# Nanobody variants against ribosomal protein uL24

An arginine on one strand of uL24, a protein of the bacterial large ribosomal subunit, stands out at the site studied here. Beside it lies a hydrophobic patch of leucine and valine, with lysines nearby. The binder is a 125-residue nanobody. All structures and binding outcomes come from a computer model that assesses predicted interfaces, and none is measured.

Target sequence: MLKTVKAKRAVEKPHIKKDDTVVILTGDDAGKKGRVLQVNPAKGQAYVEGVNYTKRHQKPSKKIGKGGIIQKEGPVTLSRVGLLCTKCNKVTRATIVVQNGETSRICKLCNEPIGRK

Starting nanobody: QVQLVESGGGSVQAGGSLRLSCAASGSTSSILILGWFRQAPGKEREGVAALLIDVPPGYYANSVKGRFTVSLDNAKNTVYLQMNSLKPEDTALYYCAAMPLDPSDISSGRLKFYWGQGTQVTVSA

Numbering runs sequentially along each chain, without an antibody scheme. At the start, the binder's CDR2 meets the arginine, target R93, and the patch at target L25 and V91. CDR1 touches target K90 and V91, and CDR3 runs along target G31 to K33. Every change is in the binder, and each variant is compared with the parent, the best design so far.

## 1. L101V + S107P

In CDR3, L101 rests against target K90, while S107 has no stable contact. The variant is predicted to strengthen binding and becomes the parent.

V101 only grazes target N89, and P107 grazes target K33. Binder L111 gains contact with target G31, while binder I106 stops packing against K33. Proline may stiffen the loop in a useful shape, but the effects of the two changes cannot be separated.

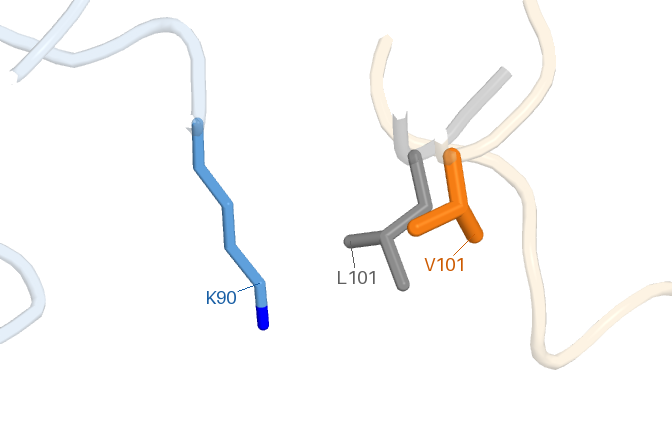
L101V near target K90, with the old side chain in gray, the new one in orange and the target in blue. Only one of the repeated predictions is pictured each time, with dashes for its possible hydrogen bonds; the text goes by what most predictions agree on, which may be fewer bonds.

## 2. L52V + I106D

L52 in CDR2 covers target L25, V91 and T92, and the backbone of I106 in CDR3 hydrogen-bonds to target K33. Predicted binding is reduced.

The shorter V52 reaches only V91, D106 makes no lasting contact, and binder I33 and A50 both leave target L25. Either the thinner hydrophobic packing or the lost CDR3 bond could be responsible.

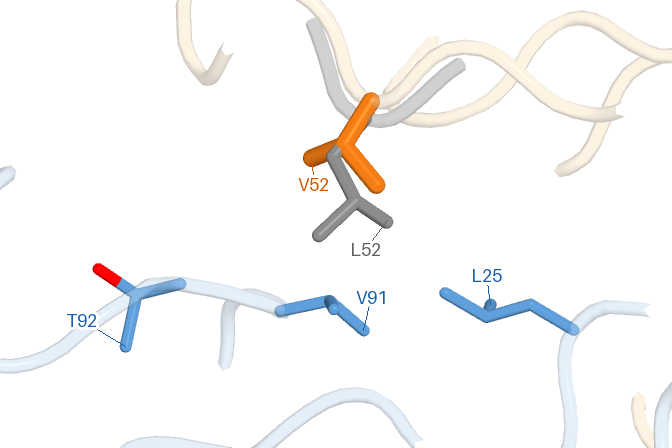
L52V with target L25, V91 and T92.

## 3. L52R + Y59L

L52 sits on the hydrophobic patch. Y59, also in CDR2, lies against target L25, S79, R80 and R93 and hydrogen-bonds to R93. This variant is a much poorer predicted binder.

The model finds no reliable placement for it. Arginine brings charge to a nonpolar patch near basic residues, and leucine lacks tyrosine's ring and hydroxyl, so both changes are plausible causes.

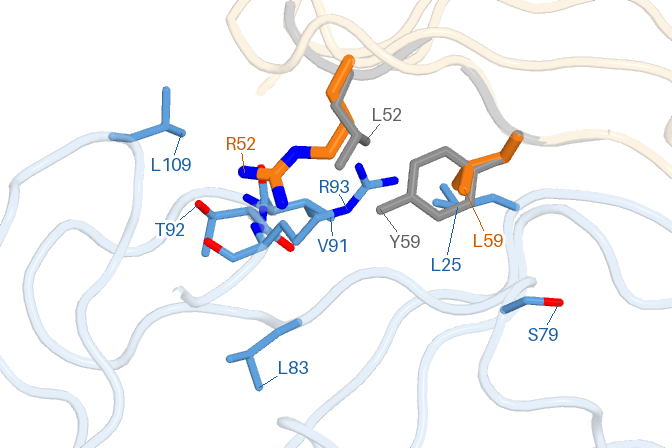
Y59L and L52R laid onto the parent's pose, with target L25, S79, V91, T92 and R93.

## 4. Y59N + G109Y

Y59 spans target L25, S79, R80 and R93, while G109 in CDR3 forms a backbone-to-backbone hydrogen bond with target K33. The variant scores far below the parent.

Its binding mode is uncertain. Asparagine probably cannot fill the space left by the ring, although the bulky tyrosine added to CDR3 may also interfere.

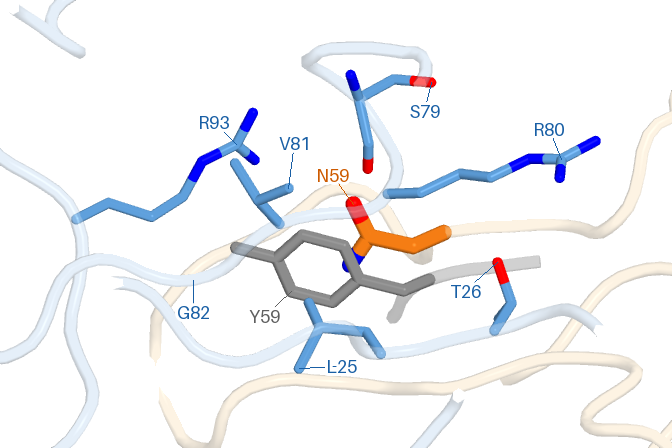
Y59N with target L25, T26, S79, R80 and R93.

## 5. P56L

P56 in CDR2 hydrogen-bonds to target R93 through its backbone. The change is predicted to weaken binding sharply.

No dependable complex emerges. Leucine has the same backbone carbonyl, so the likely loss is proline's constraint on the loop, which may aim that group at the arginine.

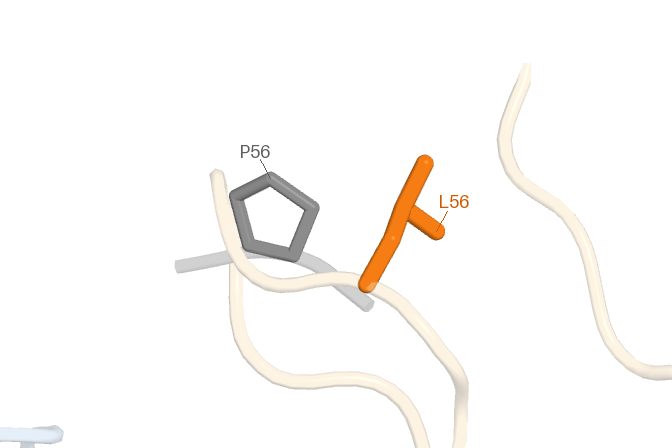
P56L, with no target residue close enough to be drawn.

## 6. P57D + R110Y

P57 lies against target R93 and bonds to it through the backbone. R110 in CDR3 hydrogen-bonds to the backbone of target A30 and touches target G31 and K32, despite sharing the lysine's charge. Predicted binding is greatly reduced.

The variant cannot be positioned with confidence. Relief of the repulsion with K32 may be outweighed by losing a CDR2 proline, the arginine's hydrogen bond, or both.

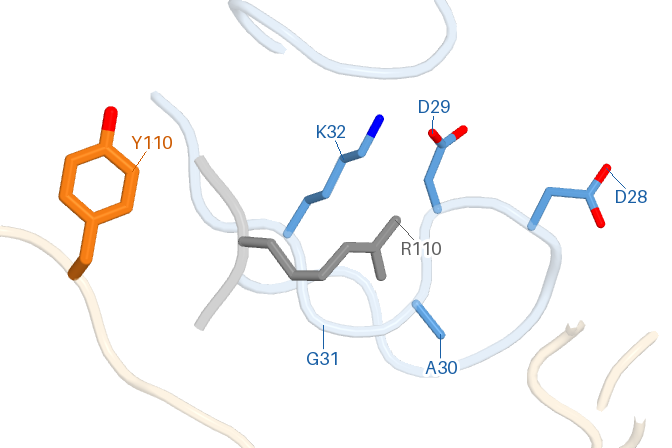
R110Y laid onto the parent's pose, with target D28, A30, G31 and K32.

## 7. A50G + F113R

A50 in CDR2 touches target L25, and F113 in CDR3 lies on target G31. The pair scores well below the parent.

The model does not settle on an interface. Glycine removes a small nonpolar contact and adds flexibility, while arginine replaces a ring suited to the flat surface at a target glycine. Either could matter.

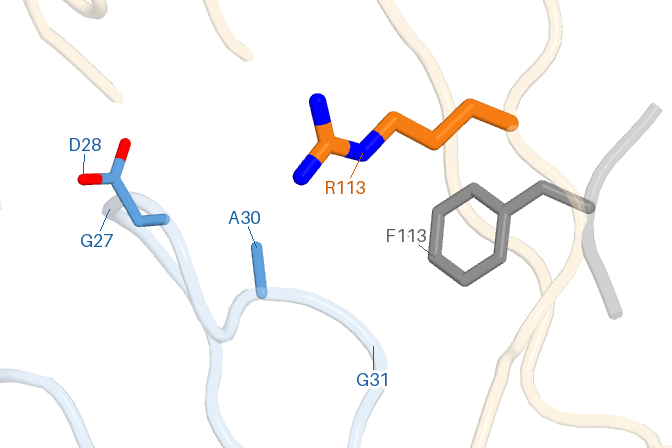
F113R with target G27, D28, A30 and G31.

## 8. D54F

D54 in CDR2 only brushes target L109. The variant is a poorer predicted binder.

F54 makes no better contact with that leucine, and the nanobody shifts on the target. Aspartate may support the loop's shape or suit the basic surroundings, but the contacts do not establish a cause.

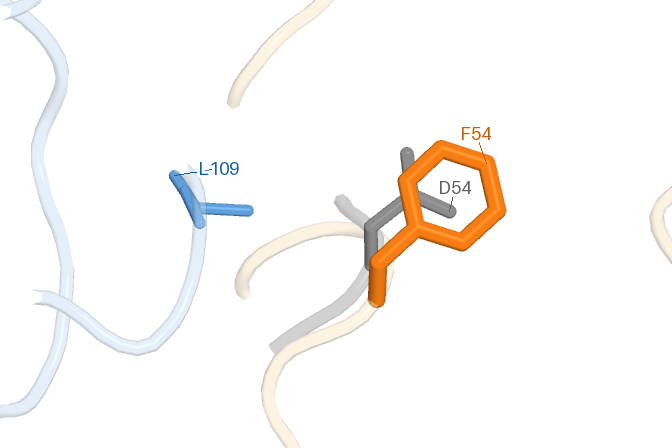
D54F beside target L109.

## 9. L52V

L52, which contacts target L25, V91 and T92, is now changed alone. Predicted binding is essentially unchanged, and the parent is retained.

V52 keeps only V91, and binder I33 loses target L25. A smaller hydrophobic residue therefore appears sufficient here. The decline in variant 2 more likely reflects I106D, alone or in combination with L52V.

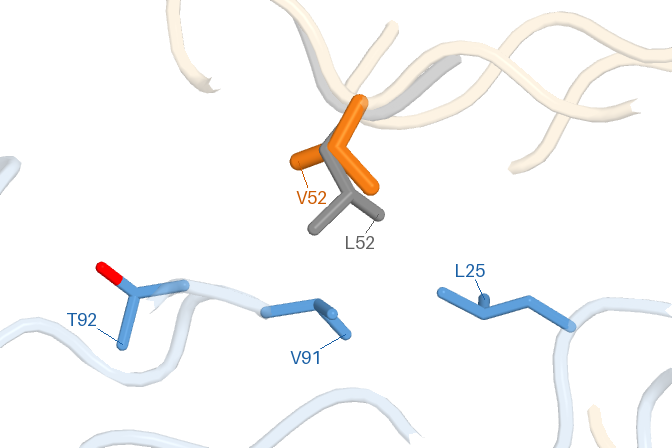
The single change L52V with target L25, V91 and T92.

## 10. D105S + G109R

In CDR3, D105 has no persistent contact, and G109 pairs its backbone with that of target K33. Predicted binding is improved, and both changes are carried forward.

S105 remains off the target, R109 preserves the backbone bond, and binder A50 loosens from target L25. These contacts do not explain the gain. Replacing glycine could steady the loop, but removing the aspartate may matter as much.

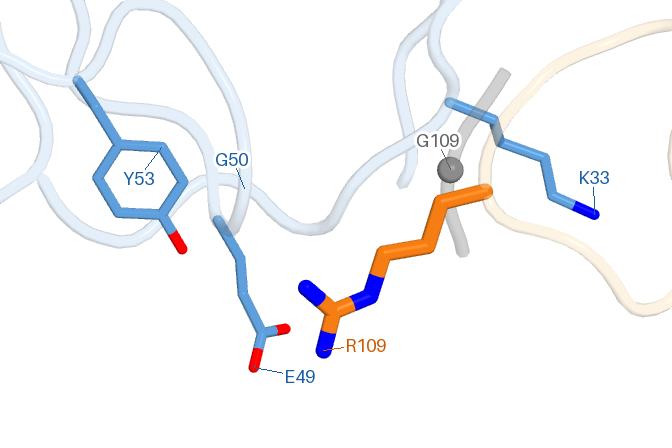
G109R with target K33, E49, G50 and Y53.

## 11. A50G + V55T

A50 now only skims target L25 and T26. V55 in CDR2 packs against target R93 and L109, and its backbone hydrogen-bonds to R93. The variant is predicted to weaken binding severely.

Its placement is unreliable. Threonine puts a hydroxyl into a nonpolar contact, which could be costly. However, A50G also appears in variant 7 with a similar result, so the glycine is equally suspect.

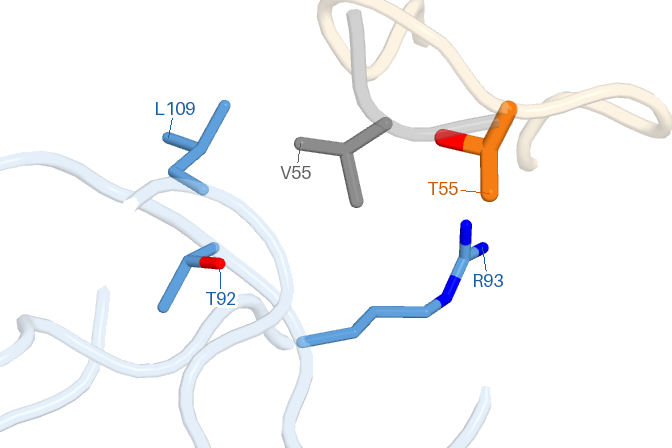
V55T laid onto the parent's pose, with target T92, R93 and L109.

## 12. D54Y + P56H

D54 lies at the edge of target L109, and the P56 backbone bonds to target R93. This is a far poorer predicted binder than the parent.

No convincing binding mode is found. The result agrees with D54F and P56L, each unfavorable alone, and suggests that this stretch of CDR2 depends on its original shape.

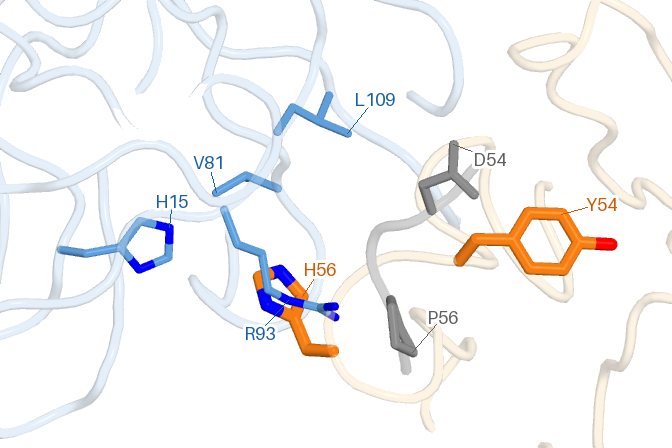
D54Y and P56H laid onto the parent's pose, with target H15, V81, R93 and L109.

## 13. P57E

P57 contacts target R93 through both packing and a backbone hydrogen bond. The variant scores far below the parent.

E57 still packs against R93 and forms a salt bridge with it, and binder D54 gains contact with target L109. Yet the backbone bonds from binder positions 55, 56 and 57 to R93 all disappear. The charge pair apparently cannot replace the arrangement that proline supports.

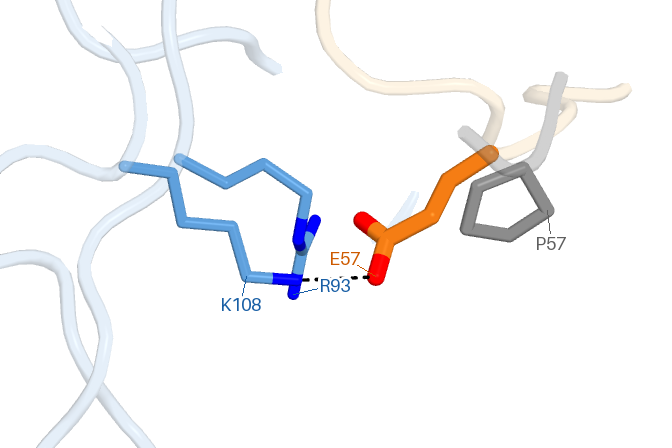
P57E with target R93 and K108.

## 14. S108P

S108 in CDR3 makes only marginal contact with target K33. The change is predicted to weaken binding.

P108 is just as peripheral, so the contacts offer no explanation. A second proline directly after binder P107 may restrict the loop unfavorably.

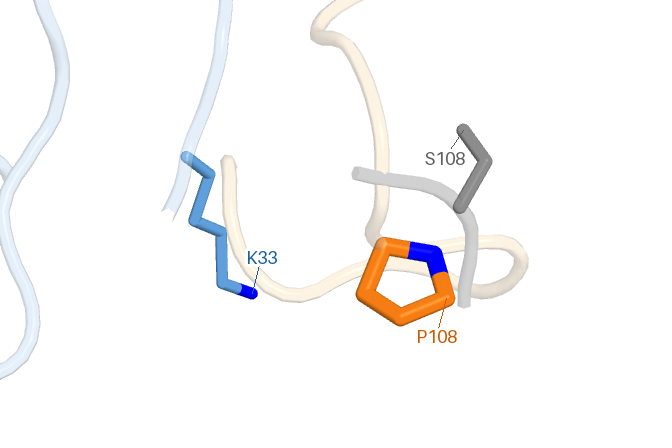
S108P beside target K33.

## 15. L32R + R109K

L32 in CDR1 leans on target K90, and the R109 backbone bonds to target K33. The variant scores about level with the parent and is not kept.

R32 gives up the packing and places a positive charge near K90, while K109 retains the backbone bond. Both positions seem tolerant, although opposing effects could cancel.

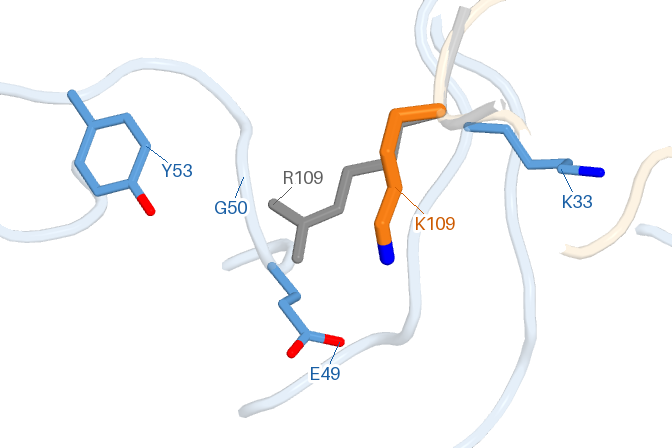
R109K with target K33, E49, G50 and Y53.

## 16. L32N

L32, whose contact is with target K90, is changed by itself. The variant is a better predicted binder and becomes the parent.

N32 keeps the K90 contact, extends to target V91 and hydrogen-bonds to the V91 backbone. A short amide suits an exposed strand backbone, and this bond, seen with neither leucine nor arginine, probably accounts for the gain.

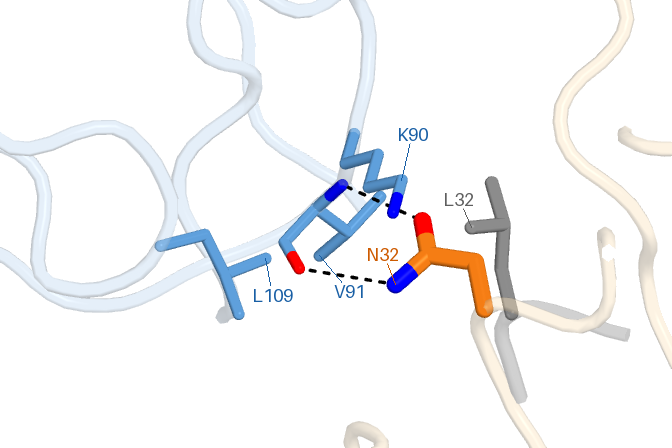
L32N with target K90, V91 and L109.

## 17. P57E + S108P

P57 packs against and bonds to target R93. In this parent, the S108 backbone hydrogen-bonds to target K33. Predicted binding is reduced.

E57 again forms a salt bridge with R93, and P108 has no steady contact. Binder D54 pairs with target K90 and binder P56 reaches target V5, but binder I33 and L52 leave target L25, and binder V55 loses its bond to R93. The new charge pairs seem not to compensate for these losses.

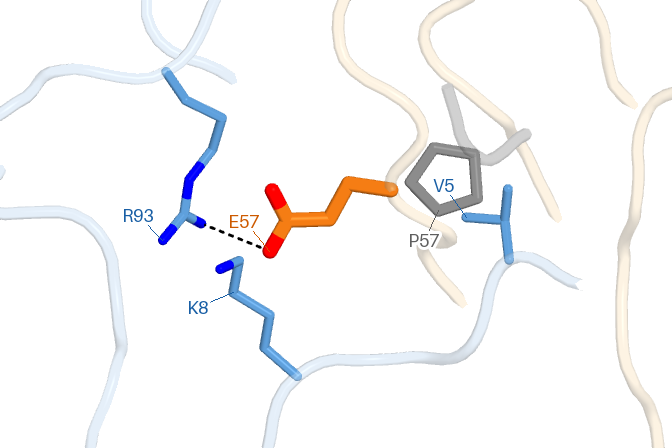
P57E with target V5, K8 and R93.

## 18. R109T

R109 bonds to the backbone of target K33 and, in this parent, also packs against target E49 and forms a salt bridge with it. Predicted binding is about the same, so the parent stays.

T109 keeps only the backbone bond. The salt bridge therefore appears to add little and is unlikely to explain the gain in variant 10.

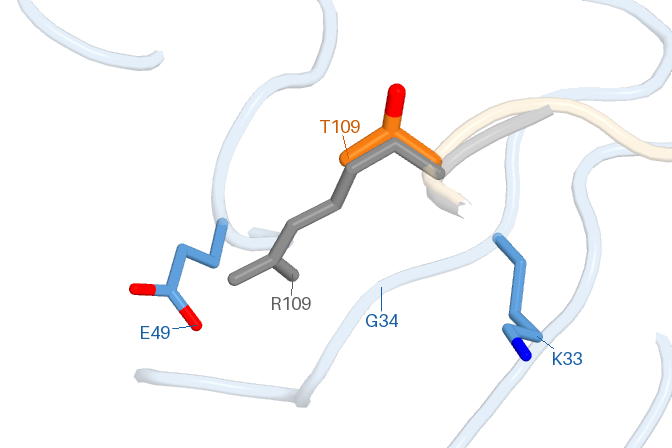
R109T with target K33, G34 and E49.

## The final design

The best design is variant 16, carrying L32N + L101V + D105S + S107P + G109R. It is a far better predicted binder than the starting nanobody, and its interface is modelled with confidence.

Final sequence: QVQLVESGGGSVQAGGSLRLSCAASGSTSSINILGWFRQAPGKEREGVAALLIDVPPGYYANSVKGRFTVSLDNAKNTVYLQMNSLKPEDTALYYCAAMPVDPSSIPSRRLKFYWGQGTQVTVSA

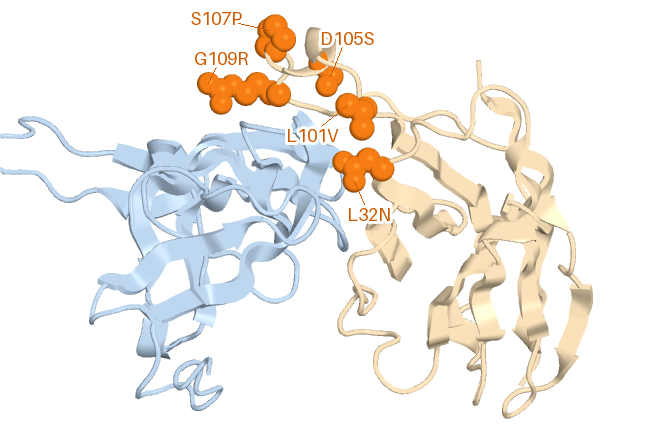
The final complex, with the target in pale blue, the binder in pale orange and the side chains that differ from the start as orange spheres.

## What the predictions favor

Target R93 is best met by the backbone of binder V55, P56 and P57, with Y59 alongside. The predictions favor keeping both prolines, whose individual replacement is very costly, even when a glutamate supplies a salt bridge. They also favor aspartate over an aromatic residue at binder position 54.

The patch at target L25 and V91 accepts leucine or valine at binder position 52. Next to it, asparagine at binder position 32 is favored, probably because it bonds to the V91 backbone.

Along target G31 to K33, CDR3 binds largely through backbone hydrogen bonds, and binder position 109 accepts arginine, lysine or threonine. V101 with P107, and S105 with R109, are favored as pairs. Proline at binder position 108 is best avoided, as is, less certainly, aspartate at 106. Binder A50, V55, Y59, R110 and F113 are safest left intact, though the evidence for each comes only from paired changes.